Side-chain swaps in a minibinder against a Lokiarchaeum longin domain protein

The target is a longin domain-containing protein from Lokiarchaeum sp.

Target sequence: MIENLWILIKWGVLVFSKNYIELKVADDNLIAGFLSALGSFVKETTNEEIKSIIMEGRKFCYIVGDGLIIVVSVANQCNDILIQDLLKDIKSKFLEKYKEHIGNFLVDTDNFTNFDTDLEEILTKSDISTNA

Starting binder sequence: MIKKAKQIAINSYKAVKKQSKEKKKYKKDKKNYAVAESAEIYEDEEKNEVTLIIHMTSASSGQRADIIATFKVIGEKSVTLTASLVVYDDDN

This is the structural model for those sequences.
Amino acid sequence: MIENLWILIKWGVLVFSKNYIELKVADDNLIAGFLSALGSFVKETTNEEIKSIIMEGRKFCYIVGDGLIIVVSVANQCNDILIQDLLKDIKSKFLEKYKEHIGNFLVDTDNFTNFDTDLEEILTKSDISTNA
Amino acid sequence: MIKKAKQIAINSYKAVKKQSKEKKKYKKDKKNYAVAESAEIYEDEEKNEVTLIIHMTSASSGQRADIIATFKVIGEKSVTLTASLVVYDDDN
């Protein structure tokens, strides 16, 4: 079961989010800024792209590439392989629909609101969402 | 030892600051981003760590938060990173 999803473009600009649970600590833009900054910290520390951040009660799992950063929050016990496969599917579908918009500096979340249906279809195919 | 962690912290802030500058080029009415306003770097020689504090602001809501990252070199190829987000209530 995913808790939250954030889709960022290259600079950490938030273009889509879905909050199945309310984290409530910060607005989505601050959370996106934090998630993007963590990716940069890992890149500067290791010269590799971030894959996940494991906290006491949850983890954040990343896929980075093609001008996108996609992050999901999930319970710690969720299978990392299944989550990475899910992230690959989400990334592929998002690129398929919105590739020409991602390089556009007039991007905002209103351009991507019809992605909800595609996301739910992907989640239905995935075993991760069966315990919602 | 601590010099490596300090350089990593400096480079990390430079990366976030560059992101903030590039985000401002996407100036839109909604402003779907947060920016780094400033940062502080503290060294702890006893723990062999460097702490980077980045002061962040949401461009849409004005909400403020600090990103606190600690970098510790614990071996020739091992660096420990810890990070947290501390959110401030508006007008406090």

All structures and binding outcomes described here are computed predictions, and none comes from a laboratory measurement.

1. The binder swaps Y33->Q + M56->Y are predicted to be tolerated, with no real gain. In strand 1, Q33 only grazes target N29, as the tyrosine does. In strand 2, Y56 reaches target G33, whereas methionine just brushes target L30. Elsewhere, a salt bridge to target D110 and a backbone hydrogen bond to target L14 disappear, perhaps offsetting the added packing. The starting design remains the parent, from which the next mutant is made.

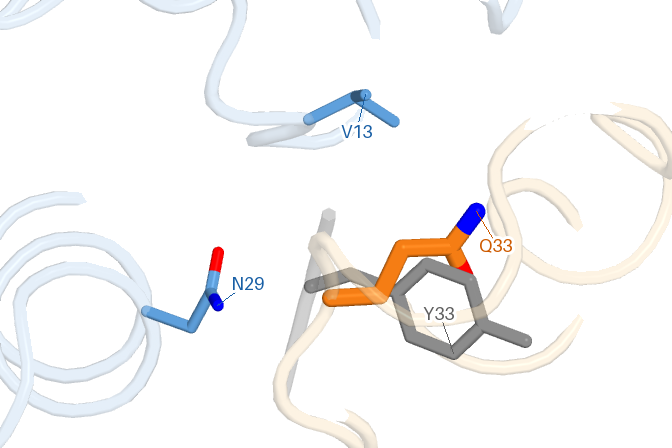
Y33->Q near target V13 and N29, with the old side chain in gray, the new one in orange and target residues in blue. Throughout, dashed lines are the polar contacts of just the one model drawn; a bond that most other predictions lack is treated as absent in the text.

2. The mutant Y33->R + L52->F underperforms the parent in silico and is dropped. The backbone of binder R33 gains a hydrogen bond to target N29, and position 52 in strand 2 rests against target F41 with either side chain. Binder K30 loses its salt bridge to target D110, but so does the preceding, tolerated mutant, so the contacts offer no clear explanation.

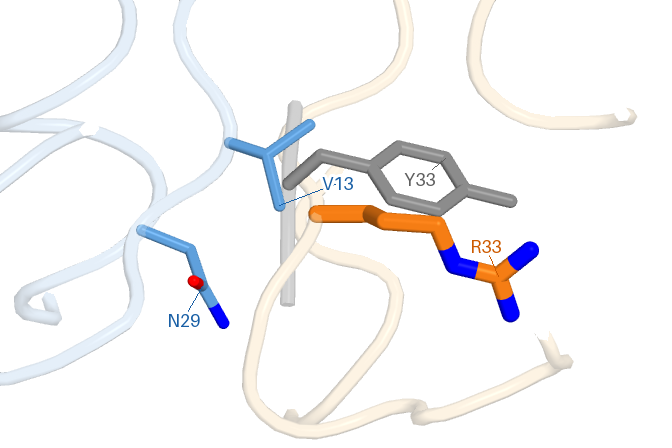
Y33->R beside target V13 and N29.

3. S58->Y + F71->M is predicted to impair binding, and the parent stays. In strand 2, S58 hydrogen-bonds to target D27. Tyrosine bonds to target N29 instead, and the neighboring binder serines S60 and S61 lose their own hydrogen bonds, which suggests that the ring crowds a small polar cluster. In strand 3, M71 also gives up most of the phenylalanine's contact with target F41, so either swap could be responsible.

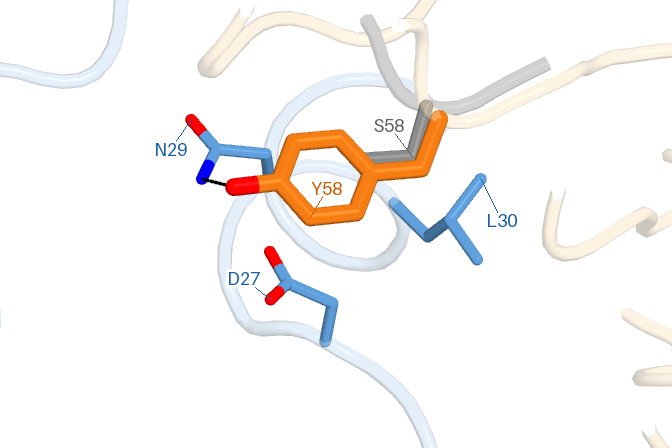
S58->Y with target D27, N29 and L30.

4. I8->Y + Y26->V is predicted to improve binding, and this mutant becomes the parent. Both positions lie in helix 1. Binder Y26 leans on target I9 and F105, while valine contacts target F105 and V107 and forms a backbone-to-backbone hydrogen bond with the latter. The smaller side chain may let the main chains approach. Binder Y8 keeps the isoleucine's contact with target T45 but not E44. The gain cannot be assigned to either swap alone.

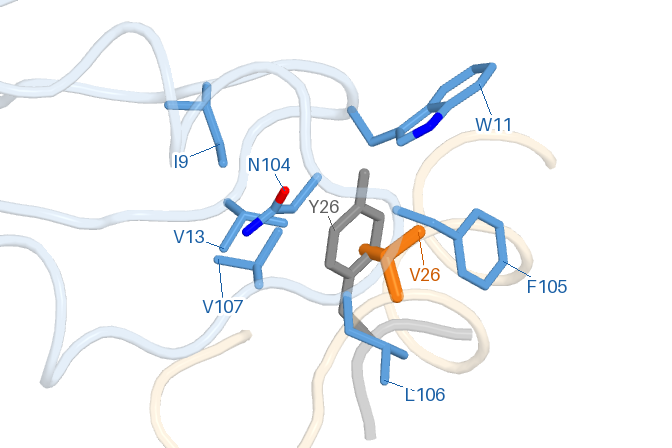
Y26->V among target I9, W11, F105 and V107.

5. With K4->L + K24->E, the design is less likely to bind, by the model, and the swaps are discarded. Neither helix 1 position makes lasting contact with the target before or after, so contacts do not explain the result. The more negative net charge or a change in the helix itself could play a part.

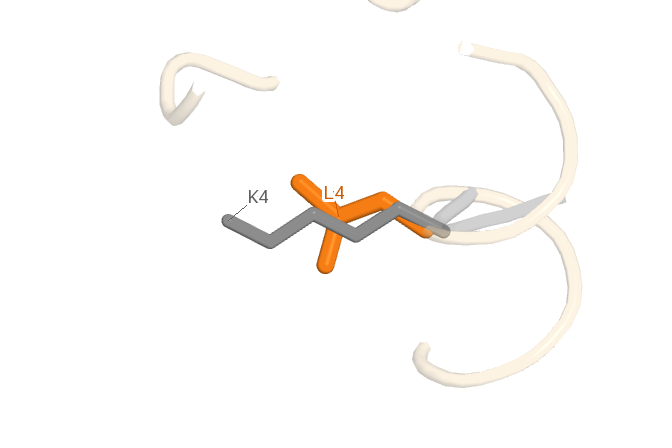
K4->L, with no target residue near enough to be drawn.

6. The combination Y8->A + A15->S + K27->Q is predicted to be damaging and is not kept. In helix 1, A8 hardly reaches target T45, and S15 trades packing against target E44 for a hydrogen bond to target S40. In the following loop, Q27 loses most of the lysine's contact with target V13 and V107. The lost packing plausibly outweighs the new polar bond.

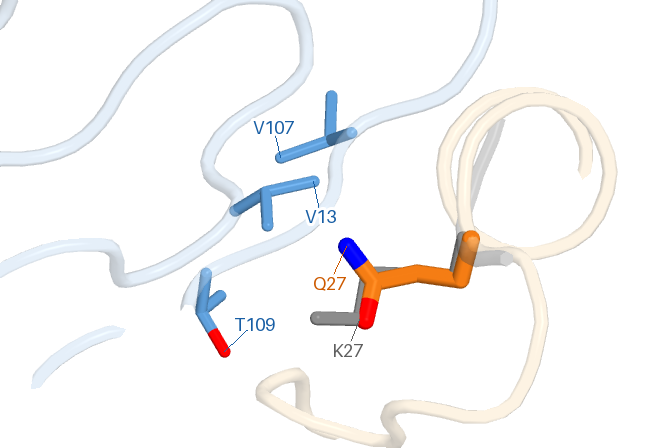
K27->Q next to target V13, V107 and T109.

7. Y33->S + S60->L underperforms in silico, leaving the parent in place. Binder position 33 stays at the fringe of target N29. The loop residue S60 hydrogen-bonds to that same asparagine, whereas leucine finds no stable partner. A nonpolar side chain may be poorly suited to this polar edge of the site.

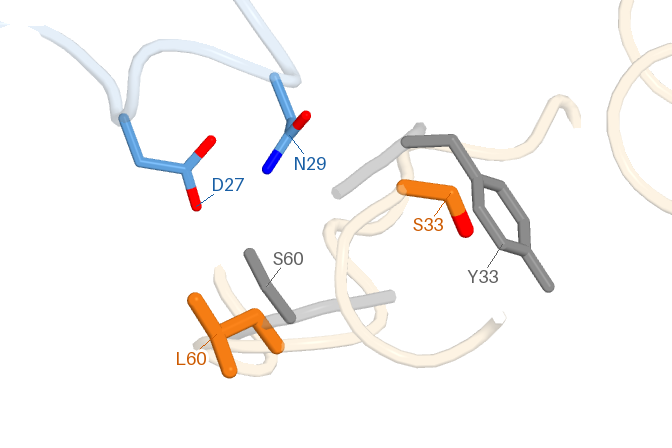
S60->L and Y33->S near target D27 and N29.

8. K23->E + K27->R + I67->R is predicted to impair binding severely and is rejected. The model cannot place this mutant reliably, so only the old contacts can be read. In the parent, K23 in helix 1 lies along target W11, G12 and V13, loop residue K27 meets target V13 and V107, and I67 in strand 3 sits against target F34 and F41. Burying a charge among those phenylalanines would probably be costly, though the charge reversal at binder position 23 may also matter.

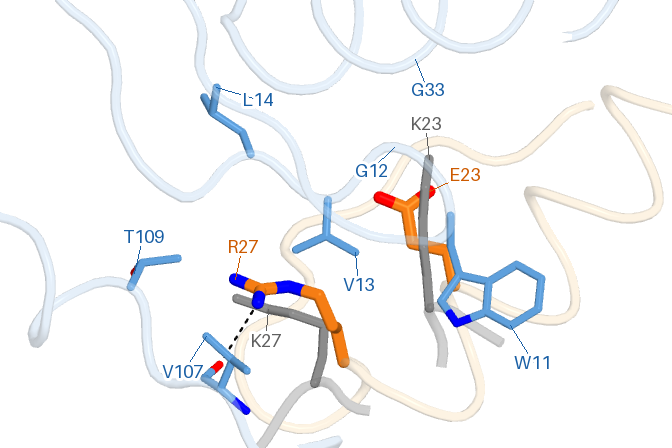
K23->E and K27->R with target W11, G12, V13 and V107.

9. The mutant Q19->E + K27->L outperforms the parent in silico and replaces it. In helix 1, E19 keeps the glutamine's contact with target W11 and its hydrogen bonds to target S36 and S40. L27 offers a fully nonpolar side chain to target V13, although its contact with target V107 recedes. Nearby, binder K28 gains packing against target L106 and a salt bridge to target D108, so a better-seated loop may contribute. The gain comes despite the loss of the bond between binder S60 and target N29.

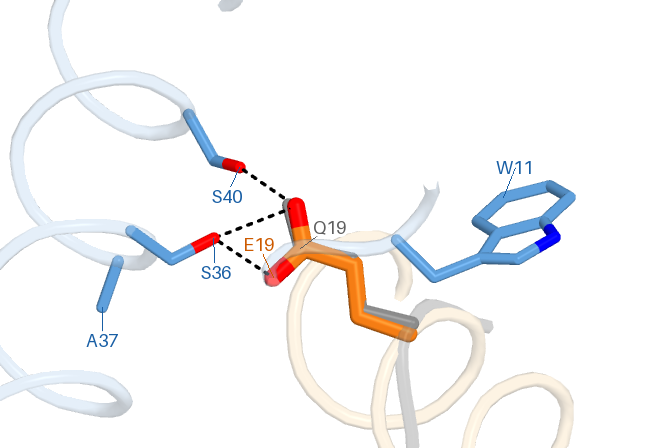
Q19->E beside target W11, S36, A37 and S40.

10. E22->Q + L85->W makes no appreciable difference in silico, and the parent is retained. Position 22 in helix 1 touches target W11 whether charged or neutral. In strand 4, tryptophan extends the leucine's contact with target F34 to target A26, L30 and I31. There appears to be room for a large ring here, but the wider contact brings this mutant no predicted benefit.

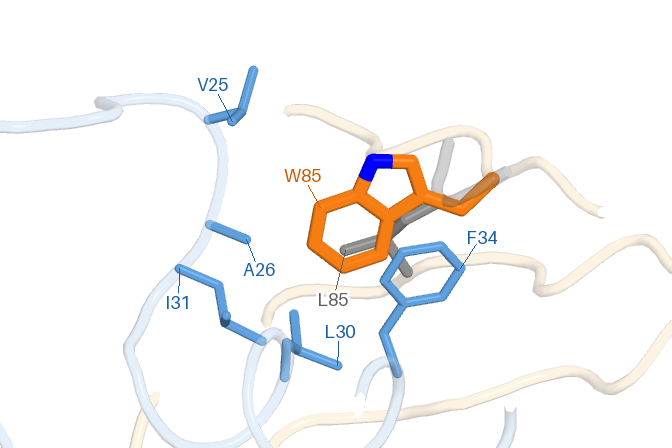
L85->W among target A26, L30, I31 and F34.

11. By the model, E19->R + M56->L + L81->F is less likely to bind, and it is set aside. Binder R19 keeps the hydrogen bond to target S40 but exchanges the one to target S36 for a bond to the backbone of target W11. L56 in strand 2 settles against target L30, and F81 in strand 4 reaches target V42 as well as F41. These contacts look no poorer than the parent's and leave the decline unexplained.

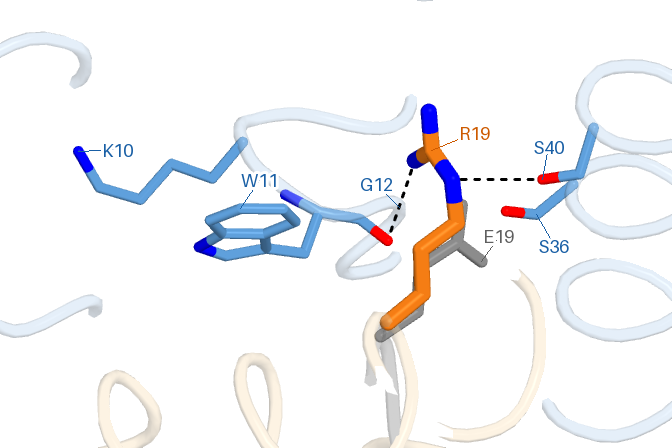
E19->R with target W11, G12, S36 and S40.

12. V26->E + K28->P is predicted to be damaging, so neither swap carries forward. Binder V26 nestles among target K10, W11, F105 and V107, of which glutamate retains only W11. Proline loses the lysine's packing with target L106 and its salt bridge to target D108. Both positions also lose their backbone hydrogen bonds with target V107. Proline has no amide hydrogen to donate and glutamate suits a largely nonpolar patch poorly, so each may help to unseat this segment.

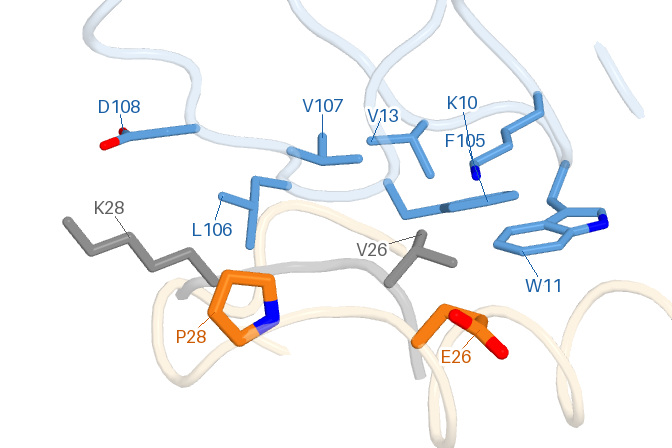
V26->E and K28->P near target W11, F105, L106, V107 and D108.

13. Y8->Q + N11->Y underperforms the parent in silico and goes no further. In helix 1, Q8 replaces ring packing against target T45 with a hydrogen bond to its backbone, while position 11 only skims target E44 in either form. Binder F71 also loses contact with target T45, hinting that nonpolar cover of this threonine is worth more than the new bond.

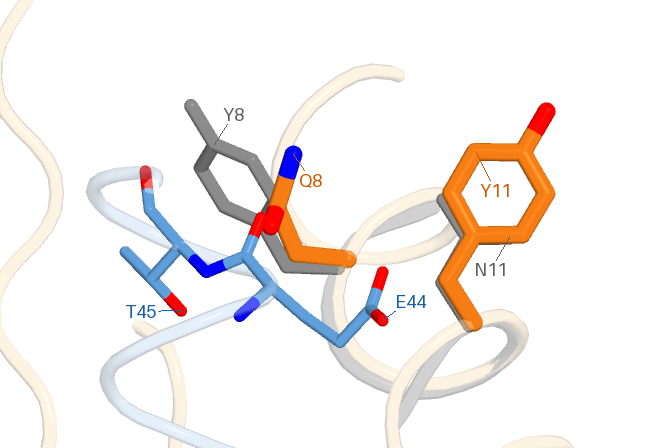
Y8->Q and N11->Y beside target E44 and T45.

14. Y33->S + T57->V + L85->A is predicted to be advantageous and becomes the parent. The direct contacts change too little to explain why: binder positions 33 and 57 remain marginal to target N29 and L30, respectively, and A85 still meets target F34. Binder A34 gains contact with target N29, while binder E19 loses its bond to target S40. Valine's preference for strands may steady strand 2, but no mutant isolates that effect.

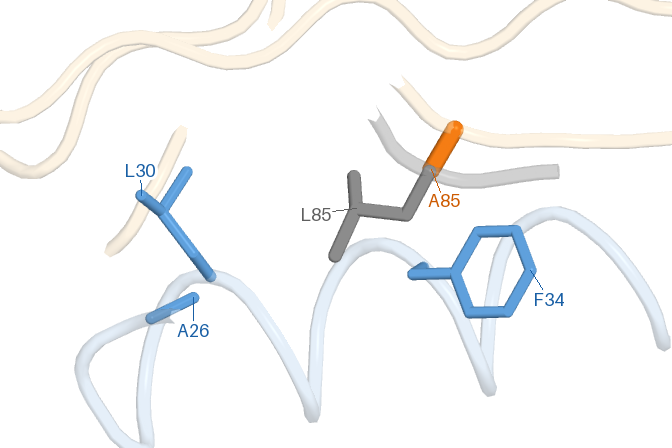
L85->A with target A26, L30 and F34.

15. The mutant L27->F + S84->E is far less likely to bind, by the model, and is discarded. Loop residue L27 contacts both target V13 and V107 in this parent, and phenylalanine keeps only the former. Position 84 in strand 4 has only glancing contact with target F34 either way. Such modest changes do not account for so large a drop, though a rigid ring in the loop or a new charge on the strand could be unfavorable.

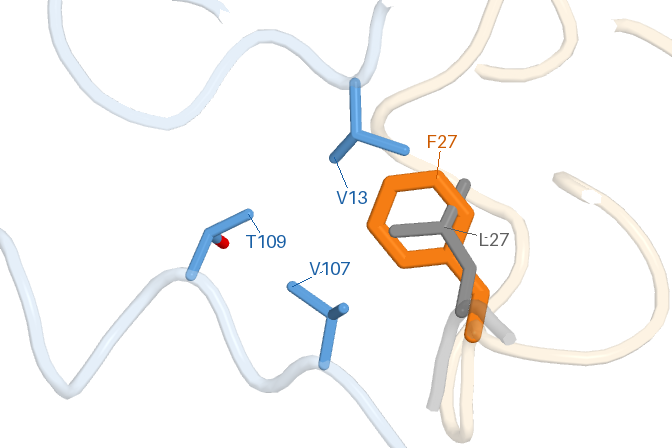
L27->F next to target V13, V107 and T109.

16. N11->G + A34->Y is predicted to be highly damaging, and the parent stands. G11 loses the asparagine's contact with target E44, and Y34 in strand 1 keeps target L30 but loses N29. The whole binder shifts, with its Y8 moving from target T45 to F41 and its S12 leaving that phenylalanine. Glycine may loosen helix 1, and tyrosine may be too bulky for the alanine's place.

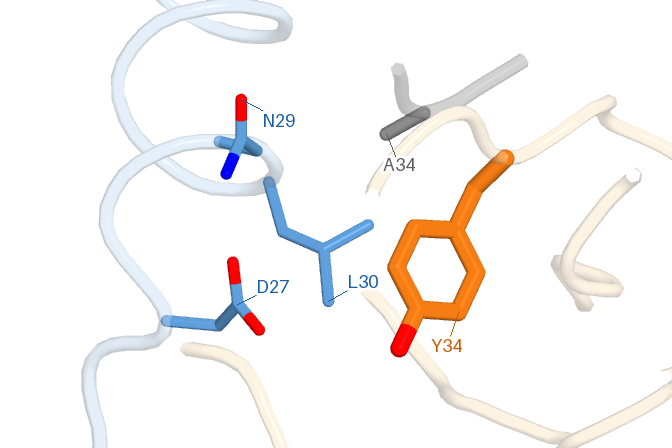
A34->Y near target D27, N29 and L30.

17. In silico, E19->L + V57->M underperforms the parent and is not adopted. Binder L19 still touches target W11 and S36, but its side chain cannot hydrogen-bond to the serine as glutamate does. Binder position 57 remains at the edge of target L30. Either the missing polar bond or methionine's weaker strand preference could underlie the result.

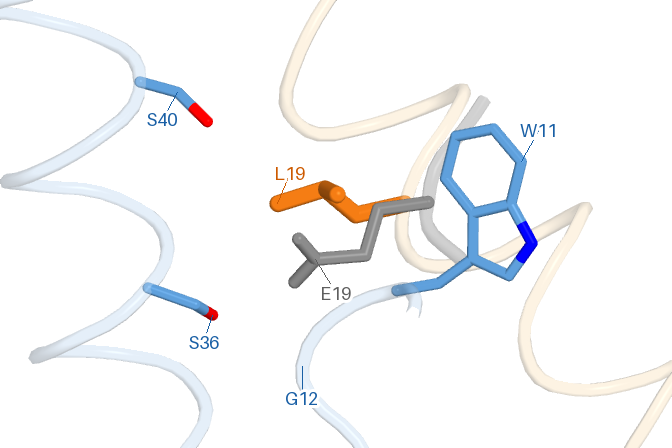
E19->L beside target W11, G12, S36 and S40.

18. L27->E + A34->P is predicted to impair binding greatly, and the parent is kept. Binder E27 loses target V107 and puts a carboxylate against the nonpolar target V13. Binder P34 preserves the alanine's contacts with target N29 and L30, but proline tends to disrupt a strand's backbone hydrogen bonding. The harm may therefore lie in the interface, the fold or both.

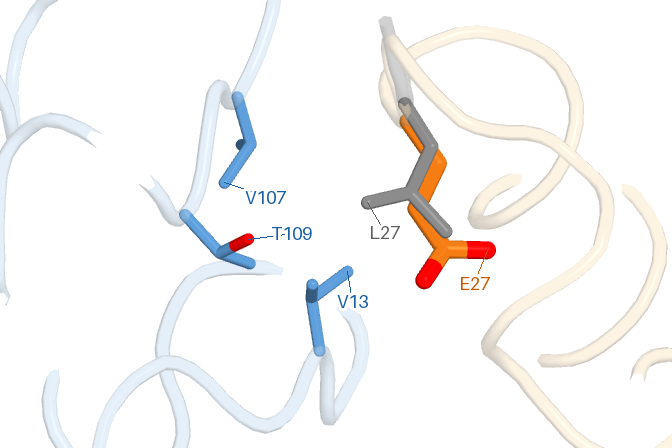
L27->E with target V13, V107 and T109.

19. S12->M + V26->R underperforms by a wide margin in silico and is rejected. Binder R26 keeps the backbone bond with target V107 and adds hydrogen bonds to the backbone of target N104 and F105, but of the valine's packing partners only target W11 remains. In helix 1, M12 contacts target F41 as serine does, yet binder I54, I67 and A69 all lose that ring. The longer methionine may wedge it away from the binder's sheet.

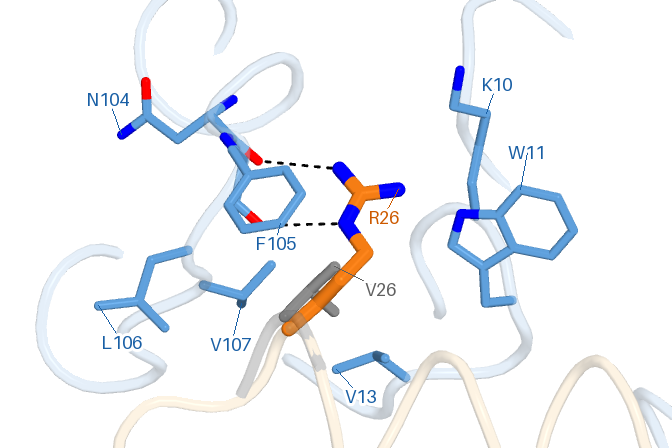
V26->R among target W11, N104, F105 and V107.

The best design overall is mutant 14, which by the model is far more likely to bind than the starting design. It carries I8->Y + Q19->E + Y26->V + K27->L + Y33->S + T57->V + L85->A.

Final binder sequence: MIKKAKQYAINSYKAVKKESKEKKKVLKDKKNSAVAESAEIYEDEEKNEVTLIIHMVSASSGQRADIIATFKVIGEKSVTLTASAVVYDDDN

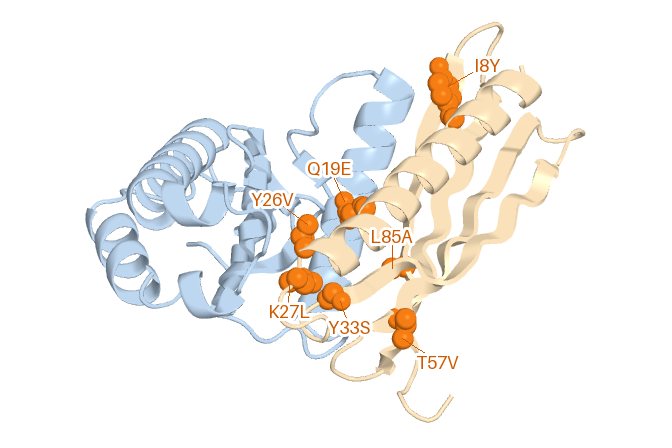
The final complex, with the target in pale blue, the binder in pale orange and side chains that differ from the start as orange spheres.

The predictions favor a binder that covers target L30, F34 and F41 with a nonpolar sheet, although every mutant combines swaps and the preferences at single positions are inferred. Binder L52, I54, I67, A69 and L81 surround target F41, alongside a small residue at binder position 12. Alanine suffices at binder position 85, and tyrosine at 8 covers target T45.

Around target W11, V13 and F105 to D108, the predictions favor aliphatic side chains at binder positions 26 and 27, backbone pairing with target V107, and lysines at binder positions 23 and 28, the latter bridging to target D108. Polar partners are favored elsewhere: glutamate or glutamine at binder position 19 for target S36, and serines at 58 and 61 for target D27.

The disfavored designs put charge at binder positions 26 or 67, an acid or a ring at 27, bulk at 12, 34 or 58, proline at 28 or 34, or glycine in the helix. Extra contacts alone do not reliably improve predicted binding, and modest side chains that preserve the existing packing and backbone pairing generally fare best.